# Mutations in a minibinder against a DUF1795 domain-containing protein

The binder covers a largely hydrophobic stretch of strands, with adjoining helices and loops, on a DUF1795 domain-containing protein from Alphaproteobacteria. The target sequence may represent one domain of that protein.

Target sequence: MKRVVSSIVAGLTMVTAAQAQDHVDGVYDGREIPGWVYSEEGAEAVGLPTWYPEGGAFAGANCNLETVALSASSQEWLEAFYAANPATVGAQLEASGVDWRQGYLTEVVSLHGRPAMRNLWAGAHEGQGFEAMMVSISGAEHLVIVRCSIQTGYLLPALQAFYQFARDIEIETAAPE

Starting binder, 63 residues: MEDPSEKTIVIFALAFAIITRLYFRLILNLNNDDDIDEIIKETKDEFKKAYDKAMKYWDKKNQ

Co-folded model of the target and the binder:
């Protein structure tokens, strides 16, 4: 007797960190984002392509990017994200190595002519508190996950710059259906 | 308020990445077919590797 597990494994398409580059053909191009500078040192340290605000603006601010190959509709991803119970997932996050505090805003926004999921977060690790924005953008064949963070108390002043980063990075997209 | 160090910024980036990766995996596992404990363990292992690599980078930078 065989279990039917192949579709379940495919449904857990592995999150694969892209090689740290400021652009990947057919996926994204972050070479010219107004107000943001790509950092080879930051990317080496984090293991993801990483940008800092130009000229030292918003000290502590950083953005990185991760891509995930999608096997199914990005619409199904957004529906699952909306269906999640934050309290249930929060309790499961306590087992992580990170001092989780809260995720407290989930919105669908429009970026790059497509629906995107925006989340605001607060957390800490080893006594270092942070506040952050995540934006998940459906590209043609990849989910592009933008993560921007800053120290606790400073997200609100930086939020427009974080959102502008996600808006102005170039993403390979298909026409909306 | 003091500006965060580069090390502190990297810690923010890694911590945020792992929290959101775990959150993302848990959301996708809404049908409960996968072992949640294994998802958490895999994600913690990824974090430990990334964290250890980042800390080694800082050790080298200080030589």
């Amino acid at each position: 007797m065989k279990r039917v597990v192949s579709s379940i494994v495919a449904g857990l398409t592995m999150v694969t960190a892209a090689q740290a580059q400021d652009h990947v053909d057919g996926v994204y191009d972050g070479r010219e984002i107004p107000g943001w500078v790509y950092s080879e040192e930051g990317a080496e340290a984090v293991g993801l392509p990483t940008w800092y605000p130009e000229g030292g603006a918003f000290a502590g601010a950083n953005c990185n990017l991760e891509t995930v190959a999608l096997s199914a509709s990005s619409q199904e991803w957004l529906e699952a994200f909306y269906a999640a119970n934050p309290a249930t997932v929060g309790a499961q996050l306590e087992a992580s190595g990170v001092d989780w505090r809260q995720g407290y805003l989930t919105e669908v926004v429009s970026l790059h002519g497509r629906p995107a999921m925006r989340n605001l977060w607060a957390g800490a690790h080893e006594g270092q508190g942070f506040e952050a924005m995540m934006v998940s953008i459906s590209g043609a064949e990849h989910l592009v996950i933008v993560r921007c963070s800053i120290q606790t108390g400073y997200l609100l002043p930086a939020l427009q710059a974080f959102y502008q980063f996600a808006r102005d990075i170039e993403i390979e997209t298909a026409a909306p259906e | 308020m003091e500006d965060p160090s580069e090390k502190t910024i990297v810690i923010f980036a890694l911590a945020f990445a792992i929290i959101t990766r775990l959150y993302f995996r848990l959301i996708l596992n809404l049908n409960n077919d996968d072992d949640i404990d294994e998802i958490i363990k895999e994600t913690k292992d990824e974090f430990k590797k990334a964290y250890d690599k980042a800390m080694k980078y800082w050790d080298k930078k200080n030589q």

The binder's first helix supplies most of the interface, lying against target W121, F130, M134 and R147, while its second helix touches the margins. All structures and binding outcomes here are predictions, with no measurements behind them.

Each design is built from and compared with the current lead, initially the starting binder, and its mutations are kept only if it takes the lead. Target residues are labelled as such; all others belong to the binder.

## Design 1: D3S and A15N

The D3S/A15N variant is predicted to be the weaker binder. S3 only grazes target A59, which D3 rested against. In the first helix, A15 touches target F130, whereas the polar N15 meets target W100. F12 and F16 also lose contacts, suggesting disturbed packing nearby.

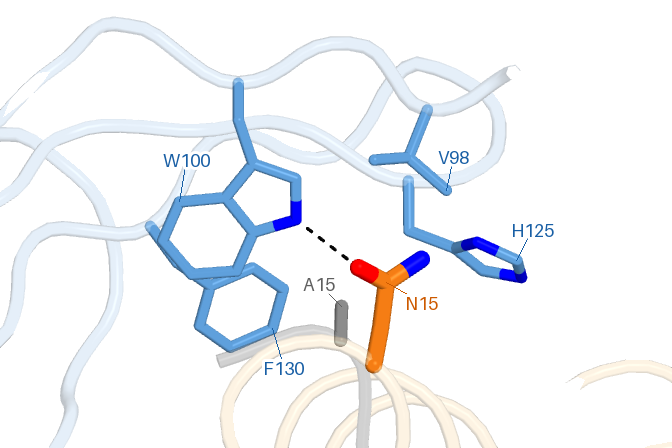
A15N near target W100 and F130, with the old side chain gray, the new one orange and target residues blue. Here and below, any dashes link polar atoms that lie close in one sampled model; the description keeps to bonds found in a majority of the models.

## Design 2: A17I and L28M

A17I and L28M modify the first helix, and predicted affinity rises. I17 keeps the alanine's contact with target R147 and adds target L48. M28 reaches target W77, where leucine had no stable partner. Either gain in nonpolar contact could be responsible. This design becomes the current lead.

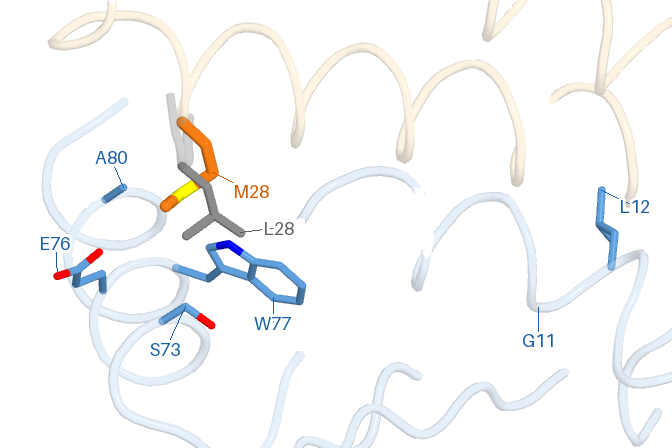
L28M beside target W77 and A80.

## Design 3: P4N and F16I

For the P4N/F16I variant, we expect weaker binding than the current lead's. Asparagine gives up the proline's contacts with target A59, G60 and Q151, and neighboring M1 and D3 disengage. The shorter I16 still meets target W121 and F130 but no longer reaches target M133 and M134.

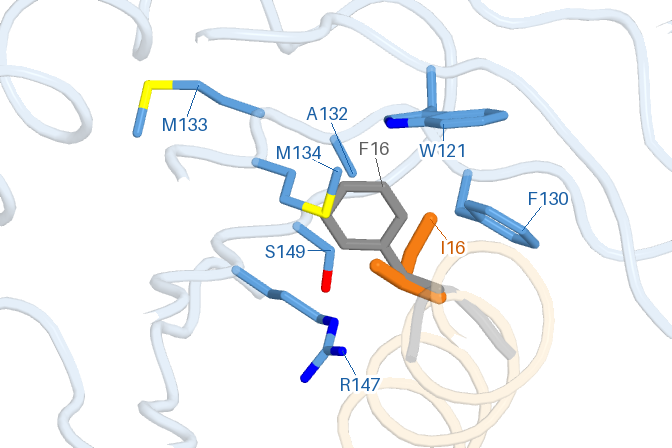
F16I among target W121, F130, M133 and M134.

## Design 4: I19P and R21Y

The I19P/R21Y variant is predicted to bind far more weakly. In the lead, I19 lies against target W100, W121 and F130, and R21 forms a salt bridge with target E66. The variant cannot be placed reliably on the target, so its contacts are unknown. Proline may disrupt the first helix, and tyrosine cannot supply the positive charge.

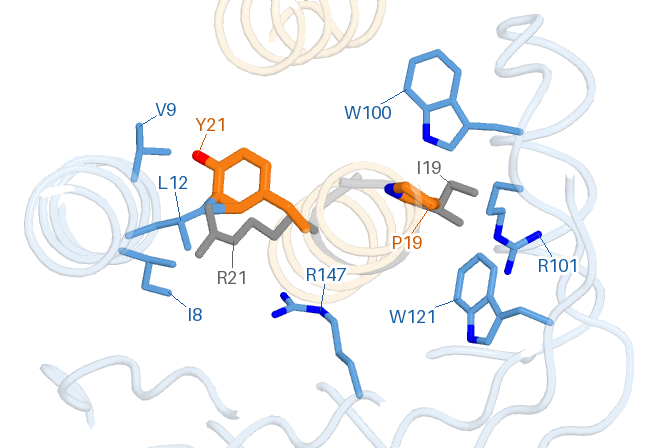
R21Y and I19P with target W100, W121 and R147.

## Design 5: P4L, F24L and W58Y

With P4L, F24L and W58Y, computed affinity rises. Y58 meets target A45, which W58 does not consistently touch in the lead, and R25 gains target V9. However, L4 retains only target Q151, and L24 loses the phenylalanine's close fit against target F81, M134 and I145. These mixed changes do not clearly explain the gain. All three mutations pass into the new lead.

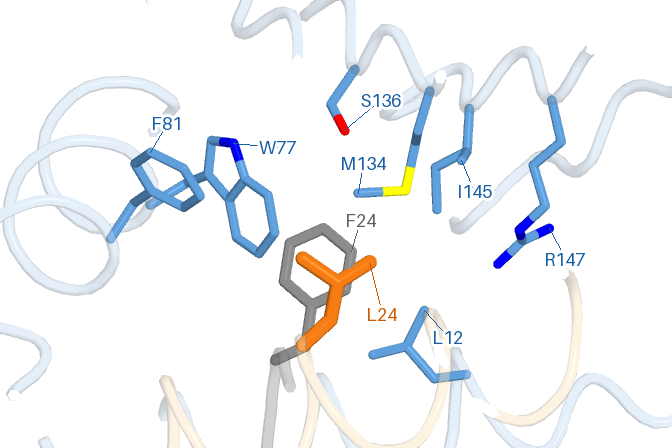
F24L near target F81, M134 and I145.

## Design 6: A15L, R25L and Y57D

We expect A15L/R25L/Y57D to bind far more weakly than the current lead. L15 adds contact with target H125. L25 still touches target V9 and L12 but cannot make the arginine's hydrogen bond to the latter's backbone. In the second helix, D57 loses the tyrosine's hydrogen bond and packing with target E41, and its negative charge probably suits that neighbor poorly.

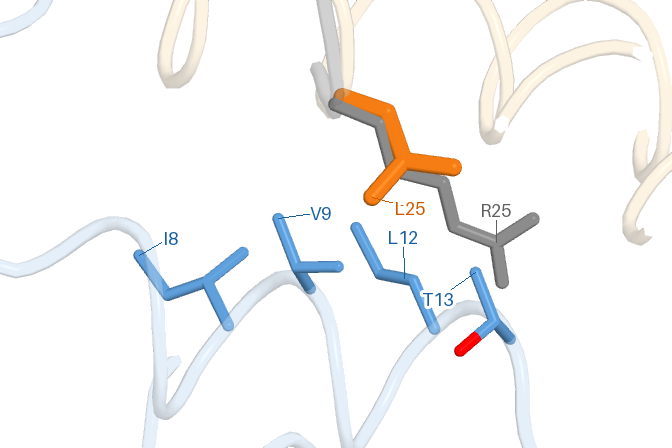
R25L beside target V9 and L12.

## Design 7: F16Y and I36L

The F16Y/I36L variant is the weaker binder in the prediction. Y16 hydrogen-bonds to the backbone of target M133 and M134 but loses packing against the latter. The new bonds may not repay the cost of burying a hydroxyl. In the second helix, L36 only brushes target Q92, which isoleucine contacted firmly.

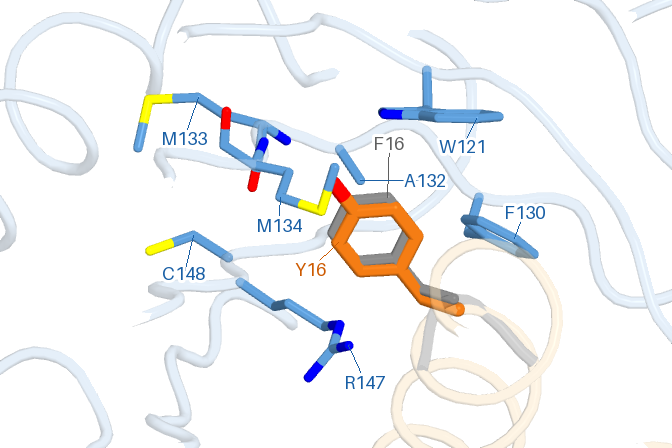
F16Y with target W121, M133 and M134.

## Design 8: F16V and K61N

F16V and K61N alter both helices, and modelled affinity falls. Valine is apparently too small for the phenylalanine's site, losing target W121, M133 and M134. Near the binder's C-terminus, neutral N61 gives up the lysine's salt bridge with target E41.

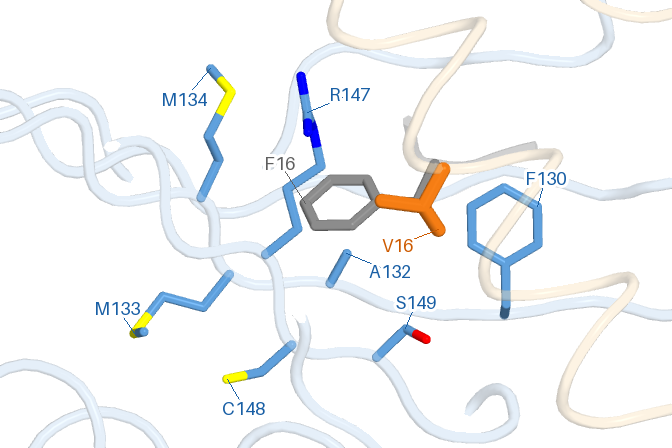
F16V near target F130, A132 and M134.

## Design 9: F16Y, I19W and L22W

For F16Y/I19W/L22W, expected binding is far weaker than the current lead's. Y16 again trades packing for backbone hydrogen bonds and now also loses target F130. Despite their size, W19 loses target W121 and W22 loses target S96. The steeper decline than in design 7 suggests that the added bulk keeps the first helix from seating well.

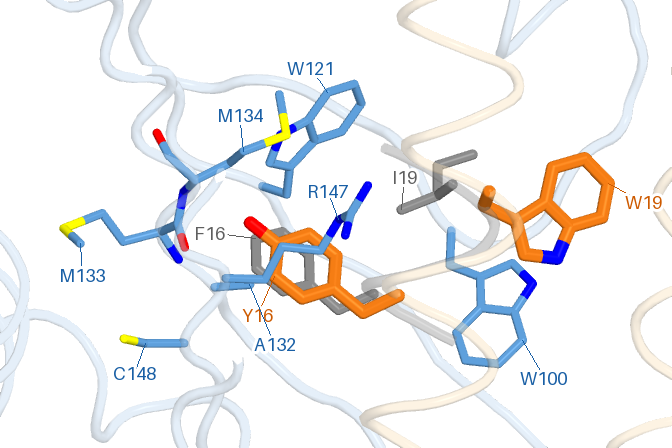
F16Y and I19W with target W100, W121 and M134.

## Design 10: R25K and M28F

The R25K/M28F variant is predicted to be neither stronger nor weaker. Lysine preserves the arginine's packing and its hydrogen bond to the backbone of target L12. F28 keeps target W77 and A80 while exchanging target V4 for target F81. Both replacements appear to do much the same job as the originals, and the lead is unchanged.

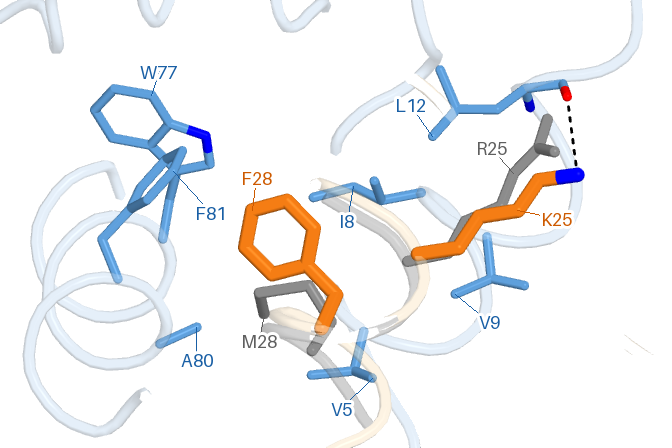
M28F and R25K with target L12, W77 and F81.

## Design 11: L4G, A15E and M28F

With L4G, A15E and M28F, predicted affinity falls. Glycine loses the leucine's contact with target Q151, and F28 stays against target W77 and A80. E15 hydrogen-bonds to target H125 but leaves target F130, while F12 and F16 shed the same contacts as with A15N. Since M28F is tolerated in design 10, the other two mutations are the likelier causes.

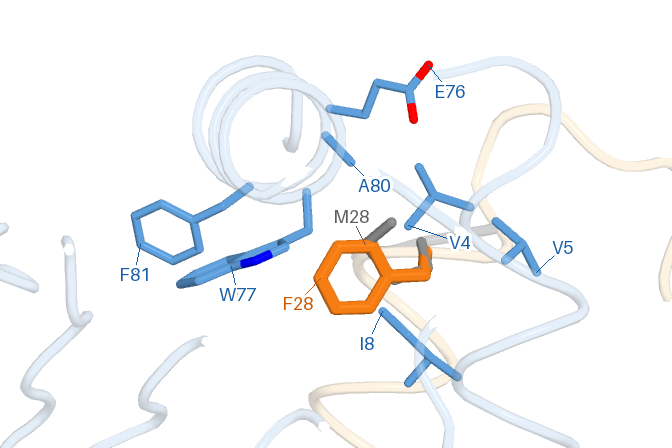
M28F beside target W77 and A80.

## Design 12: L14W, R25F and A54R

We expect L14W/R25F/A54R to bind far more weakly than the current lead. W14 adds a hydrogen bond to the backbone of target V46, and R54 bonds to the backbone of target A45 and V46. F25, however, abandons target V9 and L12 for target V5. K53 and Y57 also lose polar contacts with target E44 and E41, respectively, perhaps because the larger residues displace the second helix.

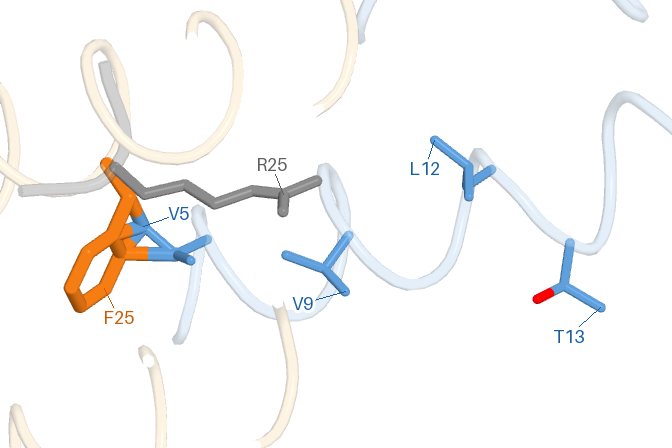
R25F near target V5, V9 and L12.

## Design 13: F16L, R25K and E46L

The F16L/R25K/E46L variant is computed to be the weaker binder. Like the other branched replacements, L16 falls short of target M133 and M134. K25 has no lasting target contact here, unlike in design 10. In the second helix, L46 loses the glutamate's contact with target T13 and only skims target M14.

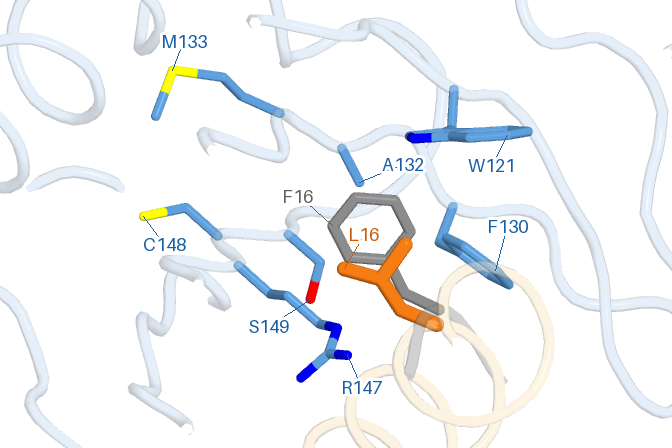
F16L among target W121, F130 and M133.

## Design 14: F16M and I27G

F16M and I27G modify the first helix, and predicted affinity holds steady. The long, flexible M16 keeps every partner of the phenylalanine except target M133. It still packs against target M134, which may explain why it is tolerated. G27 gives up close contact with target A80, F81 and A84 at no evident net cost.

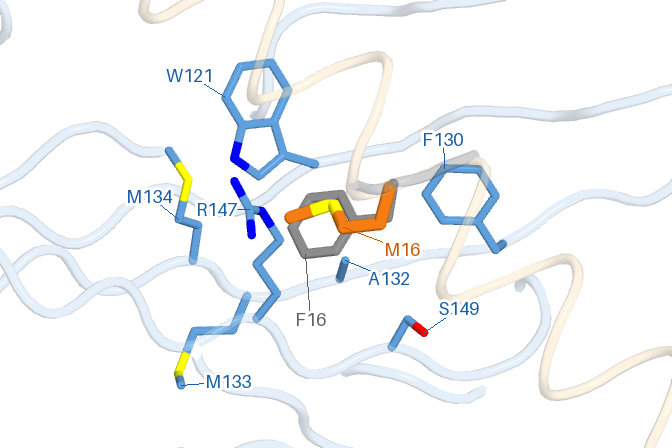
F16M with target W121, F130 and M134.

## Design 15: L4S and F12Q

For L4S/F12Q, we expect binding on par with the current lead's. S4 loses target Q151. Early in the first helix, Q12 retains much of the phenylalanine's packing and adds hydrogen bonds to the backbone of target G60, S149 and Q151. This site seems to accept a polar group when its bonding needs are met.

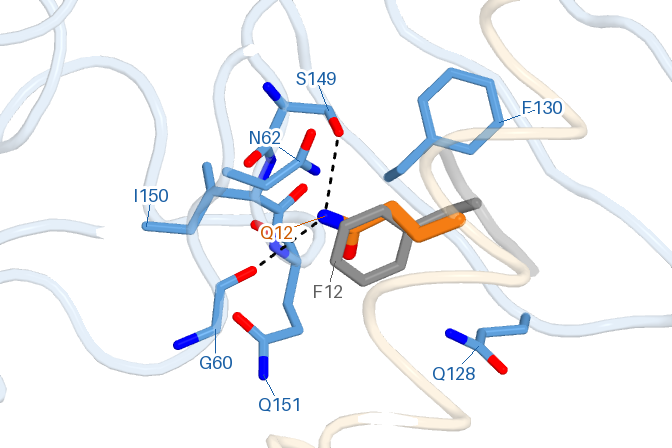
F12Q with target G60, S149 and Q151.

## Design 16: L4I and F12M

The L4I/F12M variant is predicted to be the stronger binder. I4 keeps target Q151 and recovers target G60, a partner of the original proline. M12 holds target F130, I150 and Q151 while exchanging target S149 for target Q128. A closer fit at either position could account for the gain. This design becomes the current lead.

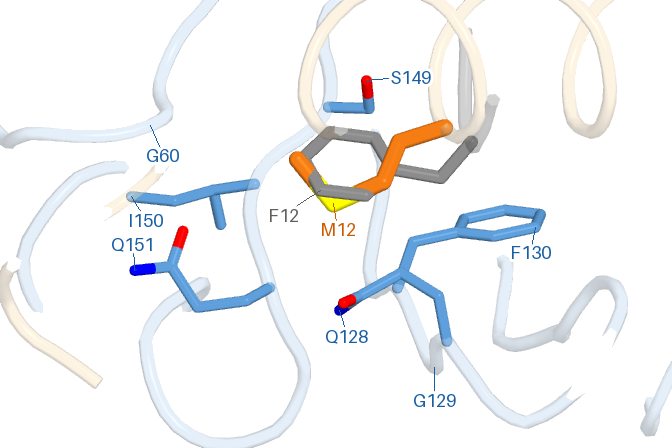
F12M among target Q128, F130, I150 and Q151.

## Design 17: D35S and F47Y

With D35S and F47Y, modelled affinity holds steady. Loop position 35 stays clear of the target with either residue. In the second helix, Y47 keeps the contact with target H125 and hydrogen-bonds to target E126, but Y51 loses both interactions. One tyrosine seems simply to take over from the other.

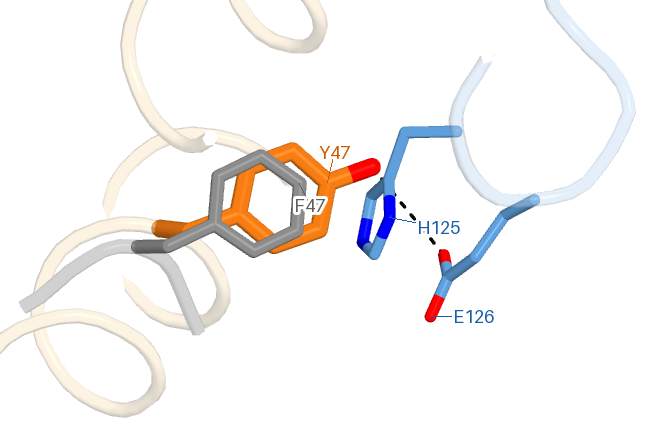
F47Y beside target H125 and E126.

## Design 18: I17E and R21H

For I17E/R21H, we expect weaker binding than the current lead's. E17 loses the isoleucine's contact with target L48 and brings a negative charge close to target E66. H21 touches that same glutamate without the arginine's salt bridge. Attraction has probably given way to repulsion here, even though R21's unfavorable proximity to target R147 is removed.

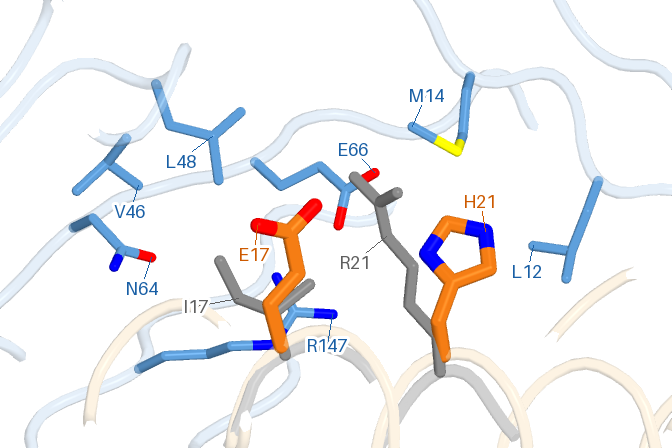
R21H and I17E with target L48, E66 and R147.

## The best design

Design 16 is the best overall, with a confidently modelled interface and predicted binding far stronger than the starting binder's. It differs from the start by P4I, F12M, A17I, F24L, L28M and W58Y.

Final binder sequence: MEDISEKTIVIMALAFIIITRLYLRLIMNLNNDDDIDEIIKETKDEFKKAYDKAMKYYDKKNQ

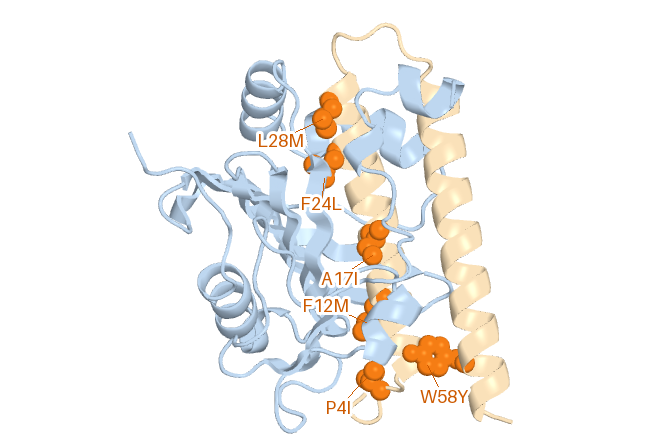
The whole final complex, with the target pale blue, the binder pale orange and side chains that differ from the start shown as orange spheres.

## What the target wants from a binder

Because mutations always occur in combination, preferences at single positions are inferences. The predictions favor a continuous hydrophobic face along the first helix. Position 16 needs a long nonpolar side chain that packs against target M134, as phenylalanine and methionine do. Beside it, the favored residues are alanine at 15, isoleucine at 17 and 19, and leucine at 22. Toward the edges, isoleucine at 4 and methionine at 12 suit the region around target Q151, and methionine or phenylalanine at 28 suits target W77.

Around this core, the predictions favor R21 opposite target E66, a side chain at 25 able to hydrogen-bond to the backbone of target L12, and Y57 and K61 beside target E41. They disfavor proline within the first helix, tryptophans at 19 and 22, larger residues at 15, branched residues or tyrosine at 16, and acidic residues facing target E41 or E66. Added hydrogen bonds bring no predicted gain in these designs, so preserving the packing and existing charge pairs takes priority.